Interviewer: The target is toxin ICK-41 from Trittame loki: HPNNHGALIPHHDKLPNGESCTRPGYSCSESSQCCTPVDGETFTYGCGRAWMEGSKICYICNRESSMC

The starting design is an antibody Fv: VH: QVQLVQSGAEVKKPGASVKVSCKASGYTFTDYYMNWVRQAPRQGLEWMGMINPKTGKTRYAQKFKDRVTMTRDTSTSTVYMELSSLRSEDTAVYYCARIEGEFPLIGFEYWGQGTLVTVSS VL: DIVMTQTPLSLSVTPGQPASISCRSSESPGNPENPIFIYWYLHKPGQPPQLLIYLNFFRASGVPDRFSGSGSGTDFTLKISRVEAEDVGVYYCMQSNSTSLTFGGGTKVEIK

Folding the sequences together gives this model.
């Protein structure tokens, strides 16, 4: 559950297969690079462009949100 | 330490222009977008636009598109915001603001001290 | 253009009591490739705005854990679990997308 700076990130820095993953807020090219939420029932994740002309970033999003 | 230091307060008449400067230090100037945000007493915070200091490319909020020009001088690590055809509603504190780190997704963590622009007859 | 509607316009809170501020986006045009996120700022008189919450949920560096952000659909909430004297000021939500940034109208928080 996200409730402070970096709260979701400490859950793991690696994918289940042991490969390194990109934490939320950092740049990516595709969602497979991104760290996944611990609570996958409540949250989803992705790699998307949230700022104008910025790089895509990994993000965590509530599945009930219609804005991701 | 990151610092954004803005030019001093300005008093202008309607129809004039104002140019506010924001000098950056403590980081690599060209690596981070610079944004301008103003705060009018009755209107709250408004994003005006941004400039990529490496390329000079700009993007302006629709409200200000016809009246704002943002430029930069990489040799002095300074960005400028010029607002033309001033009216009383443009009375506000104008801030430059930089995004934290290399990832603009964290929001505006570093702000200049603000520049009061007063437009009065 | 996206409009961000904040409620209430002002709050008067007893020290130590919770506060809740809402922000509603007029549309939800976000998608996995172009997500839209909410940021929260506190603007105290005589100071630049201070970032509190970014990317809907994450507290900015140095922000106490009594501040939390949440949201569902197009409704987003900043909660302060126990209001302190230092929390007085005007709170703004902000939405970013691939083309623009938009602030809400602000919510003034005062201690009674």
């Amino acid at each position: 559950h996200p409730n402070n700076h970096g709260a979701l990130i400490p859950h793991h820095d690696k994918l289940p297969n042991g490969e390194s993953c990109t934490r939320p807020g950092y740049s990516c090219s595709e969602s497979s690079q991104c760290c996944t939420p611990v609570d996958g029932e409540t949250f989803t994740y992705g790699c998307g462009r949230a700022w104008m002309e910025g790089s895509k970033i990994c993000y965590i999003c509530n599945r009930e949100s219609s804005m991701c | 330490q990151v610092q954004l230091v803005q030019s001093g307060a300005e008093v202008k008449k309607p129809g004039a222009s104002v140019k506010v400067s924001c000098k950056a230090s403590g980081y690599t100037f060209t690596d981070y977008y610079m944004n301008w945000v103003r705060q009018a007493p009755r209107q709250g915070l408004e994003w005006m636009g941004m400039i990529n200091p490496k390329t000079g490319k700009t993007r302006y909020a629709q409200k200000f598109k016809d009246r704002v020009t943002m430029t930069r001088d990489t040799s002095t690590s300074t960005v400028y915001m010029e607002l033309s055809s001033l009216r009383s509603e443009d009375t506000a504190v104008y801030y430059c603001a930089r995004i934290e780190g290399e990832f603009p997704l964290i929001g505006f963590e570093y702000w200049g001290q603000g520049t009061l622009v007063t437009v009065s007859s | 253009d996206i409009v961000m509607t904040q409620t209430p316009l002002s709050l008067s809170v007893t020290p130590g009591q919770p506060a809740s501020i809402s922000c509603r986006s007029s549309e939800s045009p976000g998608n996995p490739e172009n997500p839209i996120f909410i940021y929260w700022y506190l603007h105290k008189p005589g100071q630049p705005p201070q970032l509190l919450i970014y990317l809907n949920f994450f507290r900015a560096s140095g922000v106490p854990d009594r501040f939390s952000g949440s949201g569902s659909g197009t409704d987003f909430t900043l909660k302060i679990s126990r209001v302190e004297a230092e929390d007085v000021g005007v709170y703004y939500c902000m939405q970013s997308n691939s083309t623009s940034l938009t602030f809400g109208g602000g919510t003034k928080v005062e201690i009674k």

How does it sit on the toxin?

Designer: All structures and outcomes here are computed predictions, with no experimental confirmation. H: and L: mark the binder's heavy and light chains, each numbered sequentially, and unprefixed residues belong to the target.

The heavy chain gathers around a target loop. H:Ile99 and H:Phe108 rest against Trp51, H:Trp47 and H:Met50 meet Met52, and H:Lys57 and H:Arg59 form salt bridges with Glu53. The light chain's CDR-L1 makes backbone hydrogen bonds with Arg49, Tyr59 and Met67. Each variant is built on and compared with the best design so far, the parent.

Interviewer: What happens with H:Phe103→Leu + H:Pro104→Ala + H:Leu105→Ile + L:Phe58→Ile?

Designer: In CDR-H3, H:Phe103 touches Gly25 and Tyr26, H:Pro104 meets Trp51, and H:Leu105 meets Gly25 and Ile57. In CDR-L2, L:Phe58 lies against Pro24. The set is predicted to be tolerated without gain, so the parent stays. H:Leu103 moves to Gly54, Ser55 and Ile57, H:Ile105 adds Asn3 and His5, and L:Ile58 finds Leu8. H:Ala104 still touches Trp51 but lacks proline's backbone hydrogen bond to it. Gains and losses may cancel.

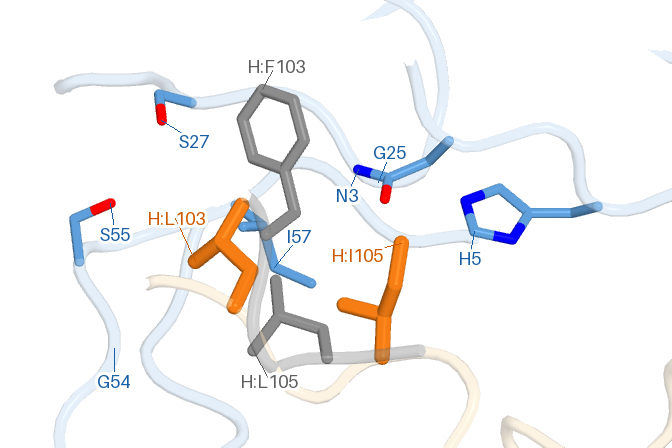
H:Phe103→Leu + H:Leu105→Ile, with old side chains gray, new ones orange, and target residues including His5, Gly25 and Ile57 blue. In every panel, a dashed line is a polar contact in that particular model; only those that persist from model to model count as bonds in the text.

Interviewer: And L:Phe37→Val?

Designer: This CDR-L1 ring lies against Ala50 and Tyr59. The modelled interface deteriorates sharply, and the binder has no reliable placement. Valine is probably too short to fill the space between those residues.

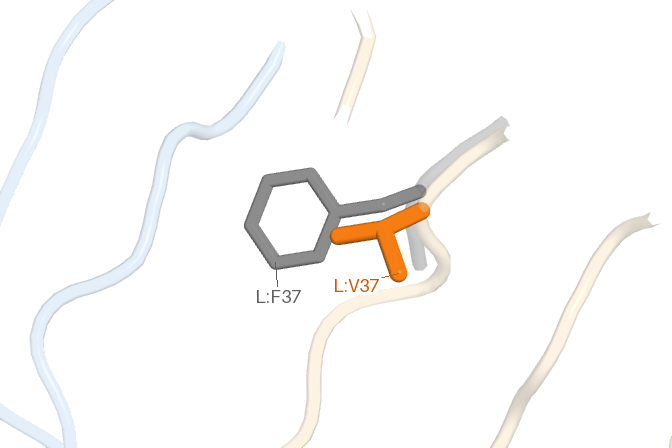
L:Phe37→Val, with the old binder overlaid on the new pose and no target residue close enough to draw.

Interviewer: What about H:Glu102→Arg?

Designer: The glutamate, in CDR-H3, has no consistent target contact. The change is predicted to improve binding, and this variant becomes the parent. Arginine finds no steady partner either. Elsewhere, L:Gly73 gains a backbone hydrogen bond to Ser66 and H:Phe103 leaves Gly25. The charge reversal may act indirectly, but the contacts do not show how.

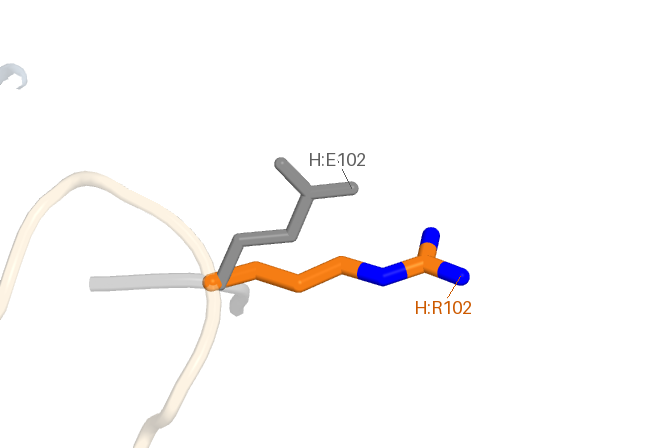
H:Glu102→Arg, with no target residue within drawing distance.

Interviewer: How does H:Pro104→Gln + L:Pro32→Tyr + L:Asn97→Phe + L:Ser98→Leu fare?

Designer: In this parent, H:Pro104 touches Gly25 and Tyr26, and L:Pro32 makes a backbone hydrogen bond to Tyr59. In CDR-L3, L:Asn97 pairs backbones with Met52 and L:Ser98 touches Arg49. The combination is predicted to be severely damaging. No dependable pose emerges. Losing prolines while adding bulk could distort the loops, though no single change can be blamed.

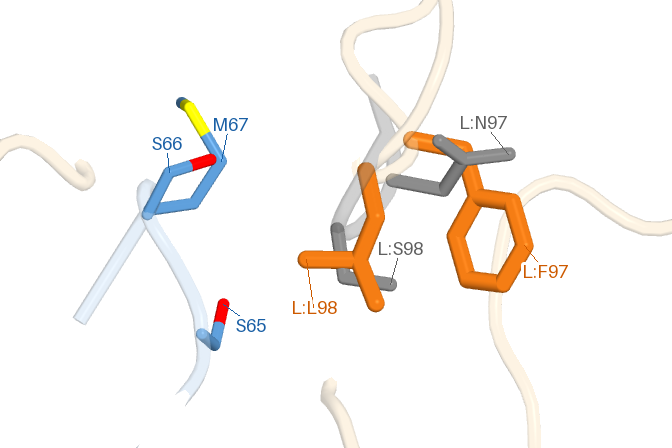
L:Ser98→Leu + L:Asn97→Phe near Ser65, Ser66 and Met67, with the old binder overlaid on the new pose.

Interviewer: What does H:Glu100→Asp do?

Designer: This CDR-H3 glutamate lacks a stable partner on the toxin. Predicted binding is about the same, and the parent stays. Aspartate also lacks one, although the pose shifts, bringing H:Phe103 to Gly25 and Glu53 and breaking the bond from L:Gly73 to Ser66. The acid's length seems to matter little.

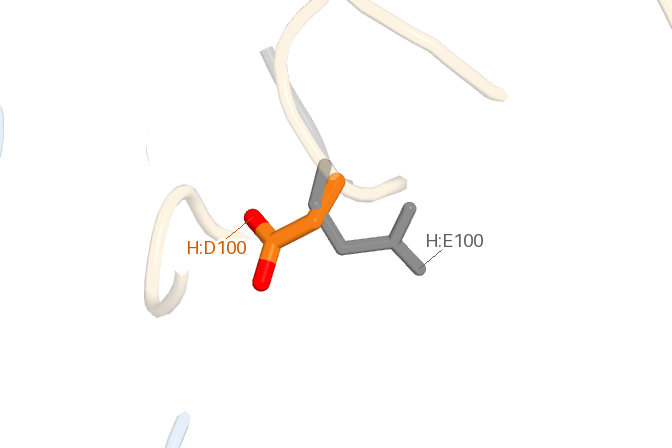
H:Glu100→Asp, with the old binder superimposed on the new pose and no target residue near enough to show.

Interviewer: And H:Ile99→Thr?

Designer: The isoleucine, early in CDR-H3, leans on Trp51. The modelled interface probably deteriorates, so the change is left behind. Threonine holds no consistent contact and the pose moves, which suggests that reaching the tryptophan is useful.

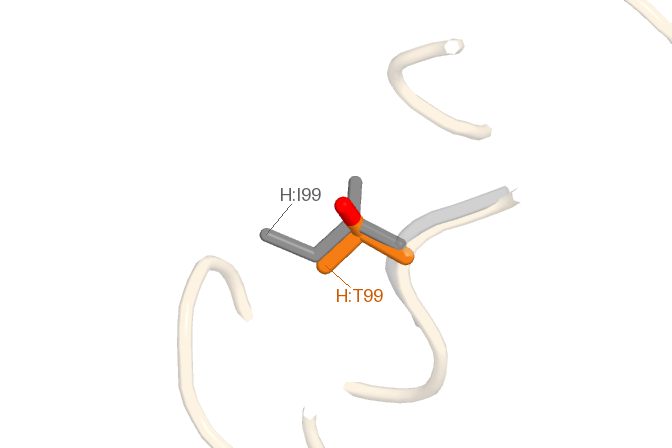
H:Ile99→Thr, with the old binder overlaid on the new pose and no target residue in range.

Interviewer: What about L:Ser61→His?

Designer: This CDR-L2 serine only grazes His5. The change is predicted to impair binding greatly. The binder no longer settles into a credible pose. A ring may be too bulky here, but such a faint original contact hardly explains the loss.

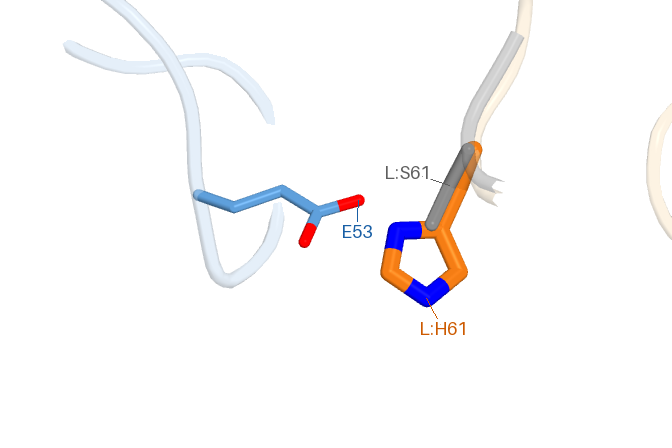
L:Ser61→His near Glu53, with the old binder superimposed on the new pose.

Interviewer: How about L:Asn31→Met?

Designer: The asparagine, in CDR-L1, brushes Tyr59, Met67 and Cys68. Replacing it is predicted to be damaging. Methionine brushes the same residues, but L:Pro35 loses Arg49 and L:Ser96 loses Trp51, despite new heavy-chain contacts with His1 and Glu53. Asparagine's polar amide may help shape the loop.

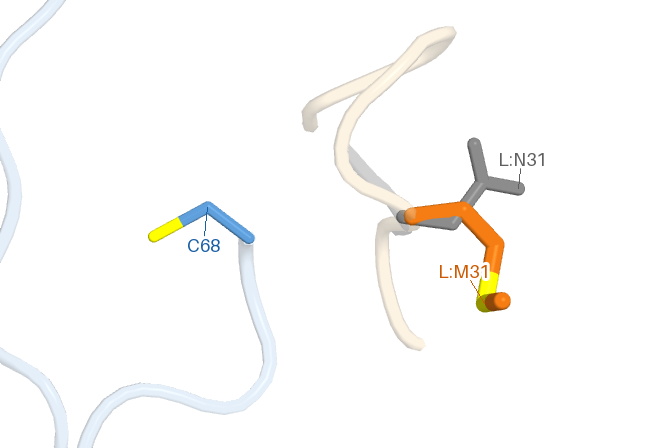
L:Asn31→Met beside Cys68.

Interviewer: And L:Asn34→Asp, in the same loop?

Designer: That asparagine makes marginal contact with Arg49. The modelled interface deteriorates. Aspartate does form a salt bridge with Arg49, but the pose shifts, separating L:Pro35 from Arg49 and L:Phe37 from Tyr59. The charge pair apparently fails to repay the lost packing.

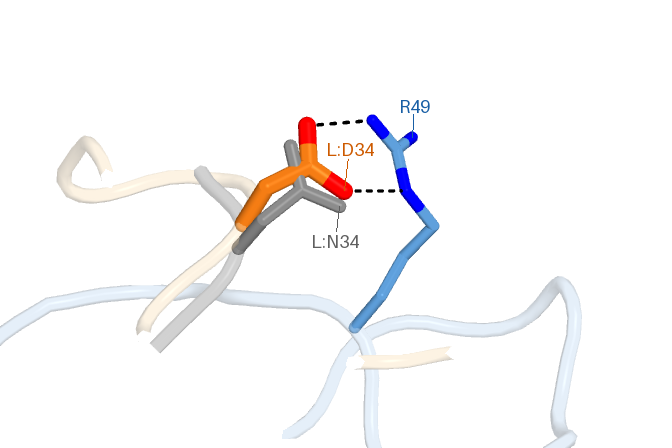
L:Asn34→Asp beside Arg49.

Interviewer: What comes of H:Phe103→Leu + H:Pro104→Lys + H:Ile106→Pro + L:Pro29→Ser?

Designer: Beforehand, H:Phe103 touches Tyr26, Ser27 and Ile57, H:Pro104 meets Gly25 and Tyr26, H:Ile106 meets His5, and L:Pro29 meets Ser66. The set is predicted to be advantageous and is carried forward.

In a shifted pose, H:Leu103 lies against Gly25 and Tyr26, H:Lys104 grazes Trp51, and H:Pro106 rests on Trp51, which loses L:Ser96 and L:Leu101. L:Ser29 pairs backbones with Ser66 and touches Met67. Proline rings suit aromatic faces, and serine offers a backbone NH that proline lacks. Either could help, but the credit belongs to the group.

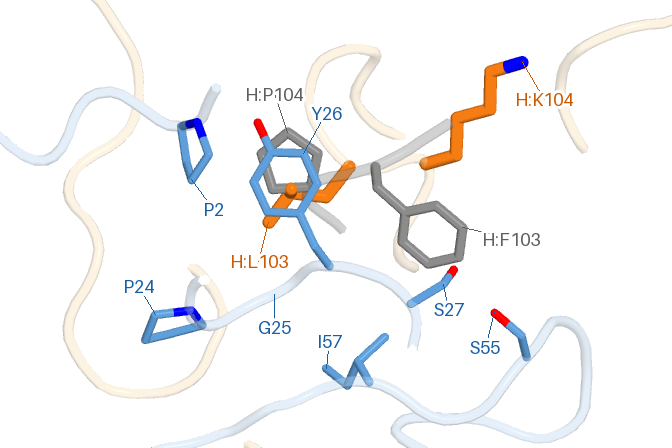
H:Phe103→Leu + H:Pro104→Lys among target residues including Gly25, Tyr26, Ser27 and Ile57.

Interviewer: What does L:Ser98→Met do to this parent?

Designer: The serine sits against Arg49. The change is predicted to be highly damaging. Methionine keeps Arg49 and reaches Trp51 and Met52, but the pose moves: H:Tyr33 loses Trp51, while Met52 loses its packing with H:Trp47 and its hydrogen bond from H:Arg59. The longer side chain may displace the heavy chain from that loop. A need for smallness would also fit the earlier set containing L:Leu98.

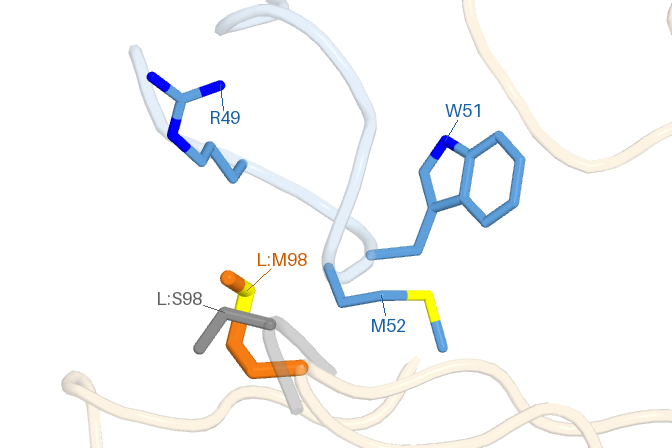
L:Ser98→Met with Arg49, Trp51 and Met52.

Interviewer: And H:Ile99→Asn?

Designer: The isoleucine still contacts Trp51. The modelled interface improves slightly, making this the parent. Asparagine keeps that contact, L:Phe57 gains Cys61, and H:Leu103 leaves Gly25 and Tyr26. Since threonine loses Trp51, reach or shape may matter more than hydrophobicity, although the two changes are made in different parents.

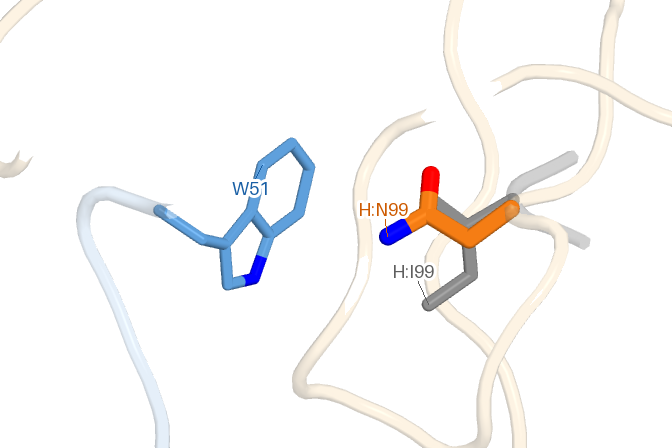
H:Ile99→Asn beside Trp51.

Interviewer: How does H:Tyr33→Ile + H:Lys104→Phe + L:Ser29→Tyr + L:Arg59→Asn compare?

Designer: H:Tyr33, in CDR-H1, contacts Trp51 and Glu53. H:Lys104 skims a broad patch including Ser27, Trp51 and Glu53. L:Ser29 holds Ser66 and Met67, and L:Arg59 has no regular partner. Together the changes are predicted to be neutral, and none is kept.

H:Ile33 retains tyrosine's partners, H:Phe104 settles against Ser27, Ser55 and Ile57, and L:Asn59 engages His5. However, L:Tyr29 loses its hold, and H:Trp47 and H:Met50 leave Met52. It looks like an even trade.

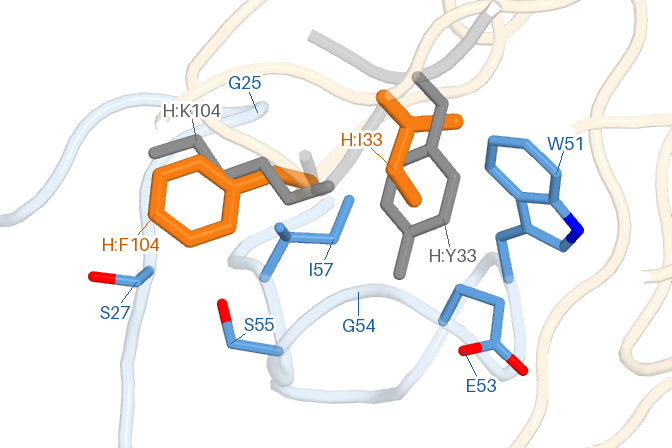
H:Lys104→Phe + H:Tyr33→Ile with target residues including Ser27, Trp51, Glu53 and Ile57.

Interviewer: What about H:Lys104→Leu alone?

Designer: The lysine lightly touches that same patch, which also includes Gly25, Tyr26 and Ser55. Predicted binding is strongly impaired. Leucine skims only Ser27 and Trp51, and its neighbours swap partners: H:Tyr33 moves from Trp51 and Glu53 to Met52, and H:Trp47 from Met52 to Trp51. Lysine may help maintain their alignment. Charge need not be essential, since alanine and phenylalanine appear here in tolerated combinations.

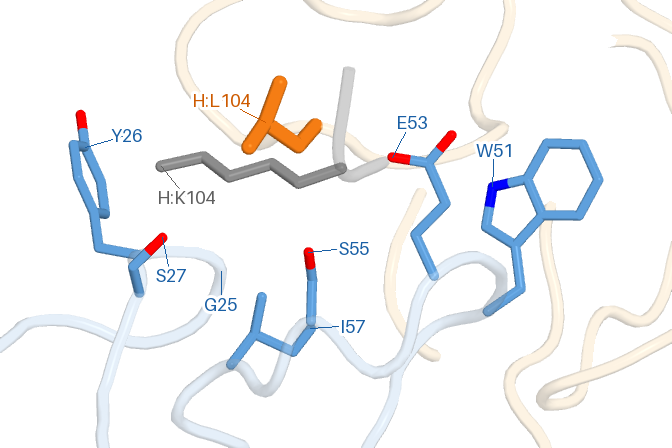
H:Lys104→Leu amid target residues including Tyr26, Ser27, Trp51 and Glu53.

Interviewer: And L:Phe58→Ile by itself?

Designer: The ring now touches His5, Pro24 and Ile60. The change is predicted to be tolerated, with no advantage over the parent, which stays. Isoleucine contacts Gly6 and Pro24, while heavy-chain contacts rearrange around Trp51 and Glu53. A smaller hydrophobic side chain seems sufficient here.

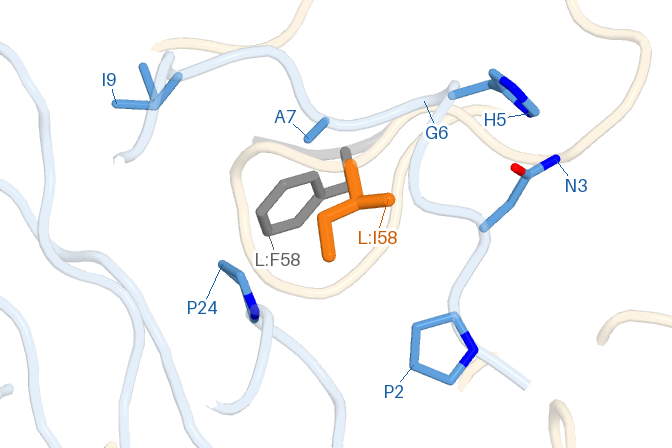
L:Phe58→Ile near target residues including His5, Gly6 and Pro24.

Interviewer: What happens with H:Asn35→Phe?

Designer: This CDR-H1 asparagine just reaches Trp51. The modelled interface is about as good as before, so the parent is retained. Phenylalanine presses against Trp51, but H:Asn99 loses that contact and H:Met50 loses Met52. The ring may simply replace existing packing.

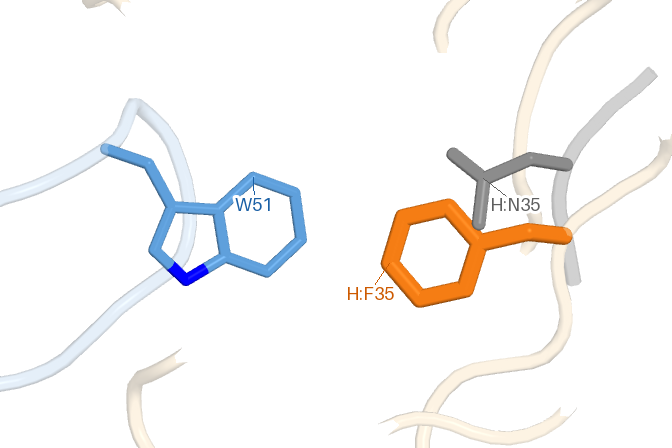
H:Asn35→Phe beside Trp51.

Interviewer: And L:Ser100→Ala?

Designer: The serine, in CDR-L3, lightly touches Met52. Removing its hydroxyl is predicted to impair binding. Alanine touches Met52 just as lightly, yet H:Asn99 loses Trp51, L:Phe57 loses Cys61 and L:Phe58 loses His5, despite gains at Glu53. The hydroxyl may support the binder's own structure, as the local contact explains little.

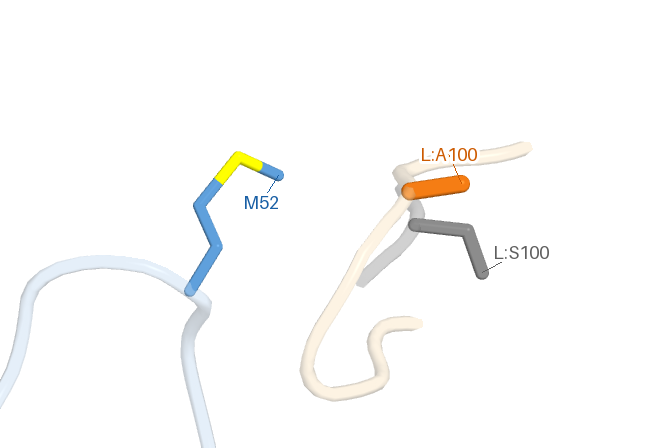
L:Ser100→Ala beside Met52.

Interviewer: Which design comes out best overall?

Designer: The one carrying H:Ile99→Asn + H:Glu102→Arg + H:Phe103→Leu + H:Pro104→Lys + H:Ile106→Pro + L:Pro29→Ser. Its modelled interface improves greatly on the start and is predicted with moderate confidence.

Its sequence is: VH: QVQLVQSGAEVKKPGASVKVSCKASGYTFTDYYMNWVRQAPRQGLEWMGMINPKTGKTRYAQKFKDRVTMTRDTSTSTVYMELSSLRSEDTAVYYCARNEGRLKLPGFEYWGQGTLVTVSS VL: DIVMTQTPLSLSVTPGQPASISCRSSESSGNPENPIFIYWYLHKPGQPPQLLIYLNFFRASGVPDRFSGSGSGTDFTLKISRVEAEDVGVYYCMQSNSTSLTFGGGTKVEIK

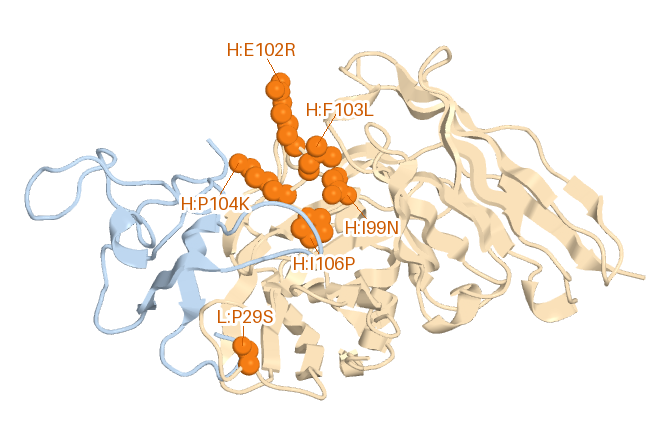
The whole final complex, with the target pale blue, the binder pale orange, and side chains that differ from the start as orange spheres.

Interviewer: What does this target want from a binder?

Designer: The predictions favor a close fit around Trp51, Met52 and Glu53. H:Tyr33, H:Asn99 and H:Pro106 flank the tryptophan, hydrophobic H:Trp47 and H:Met50 meet the methionine, and positive H:Lys57 and H:Arg59 pair with the glutamate. Arginine is preferred to glutamate at H:102, and lysine to leucine at H:104, though neither makes a firm contact.

On the light chain, they favor aromatic L:Phe37 against Ala50 and Tyr59, with backbone hydrogen bonds from CDR-L1 to Arg49, Tyr59, Ser66 and Met67. Framework residues L:Gly73 and L:Phe76 help hold the toxin's tail. L:Phe57 covers the patch around Phe43 and Ile60, while L:58 accepts either phenylalanine or isoleucine.

They also favor keeping small, polar serines at L:61, L:98 and L:100, and asparagines at L:31 and L:34. They argue against shrinking L:Phe37, adding bulk at L:61 or L:98, and gaining a salt bridge or hydrophobic contact at the expense of the packing already around it.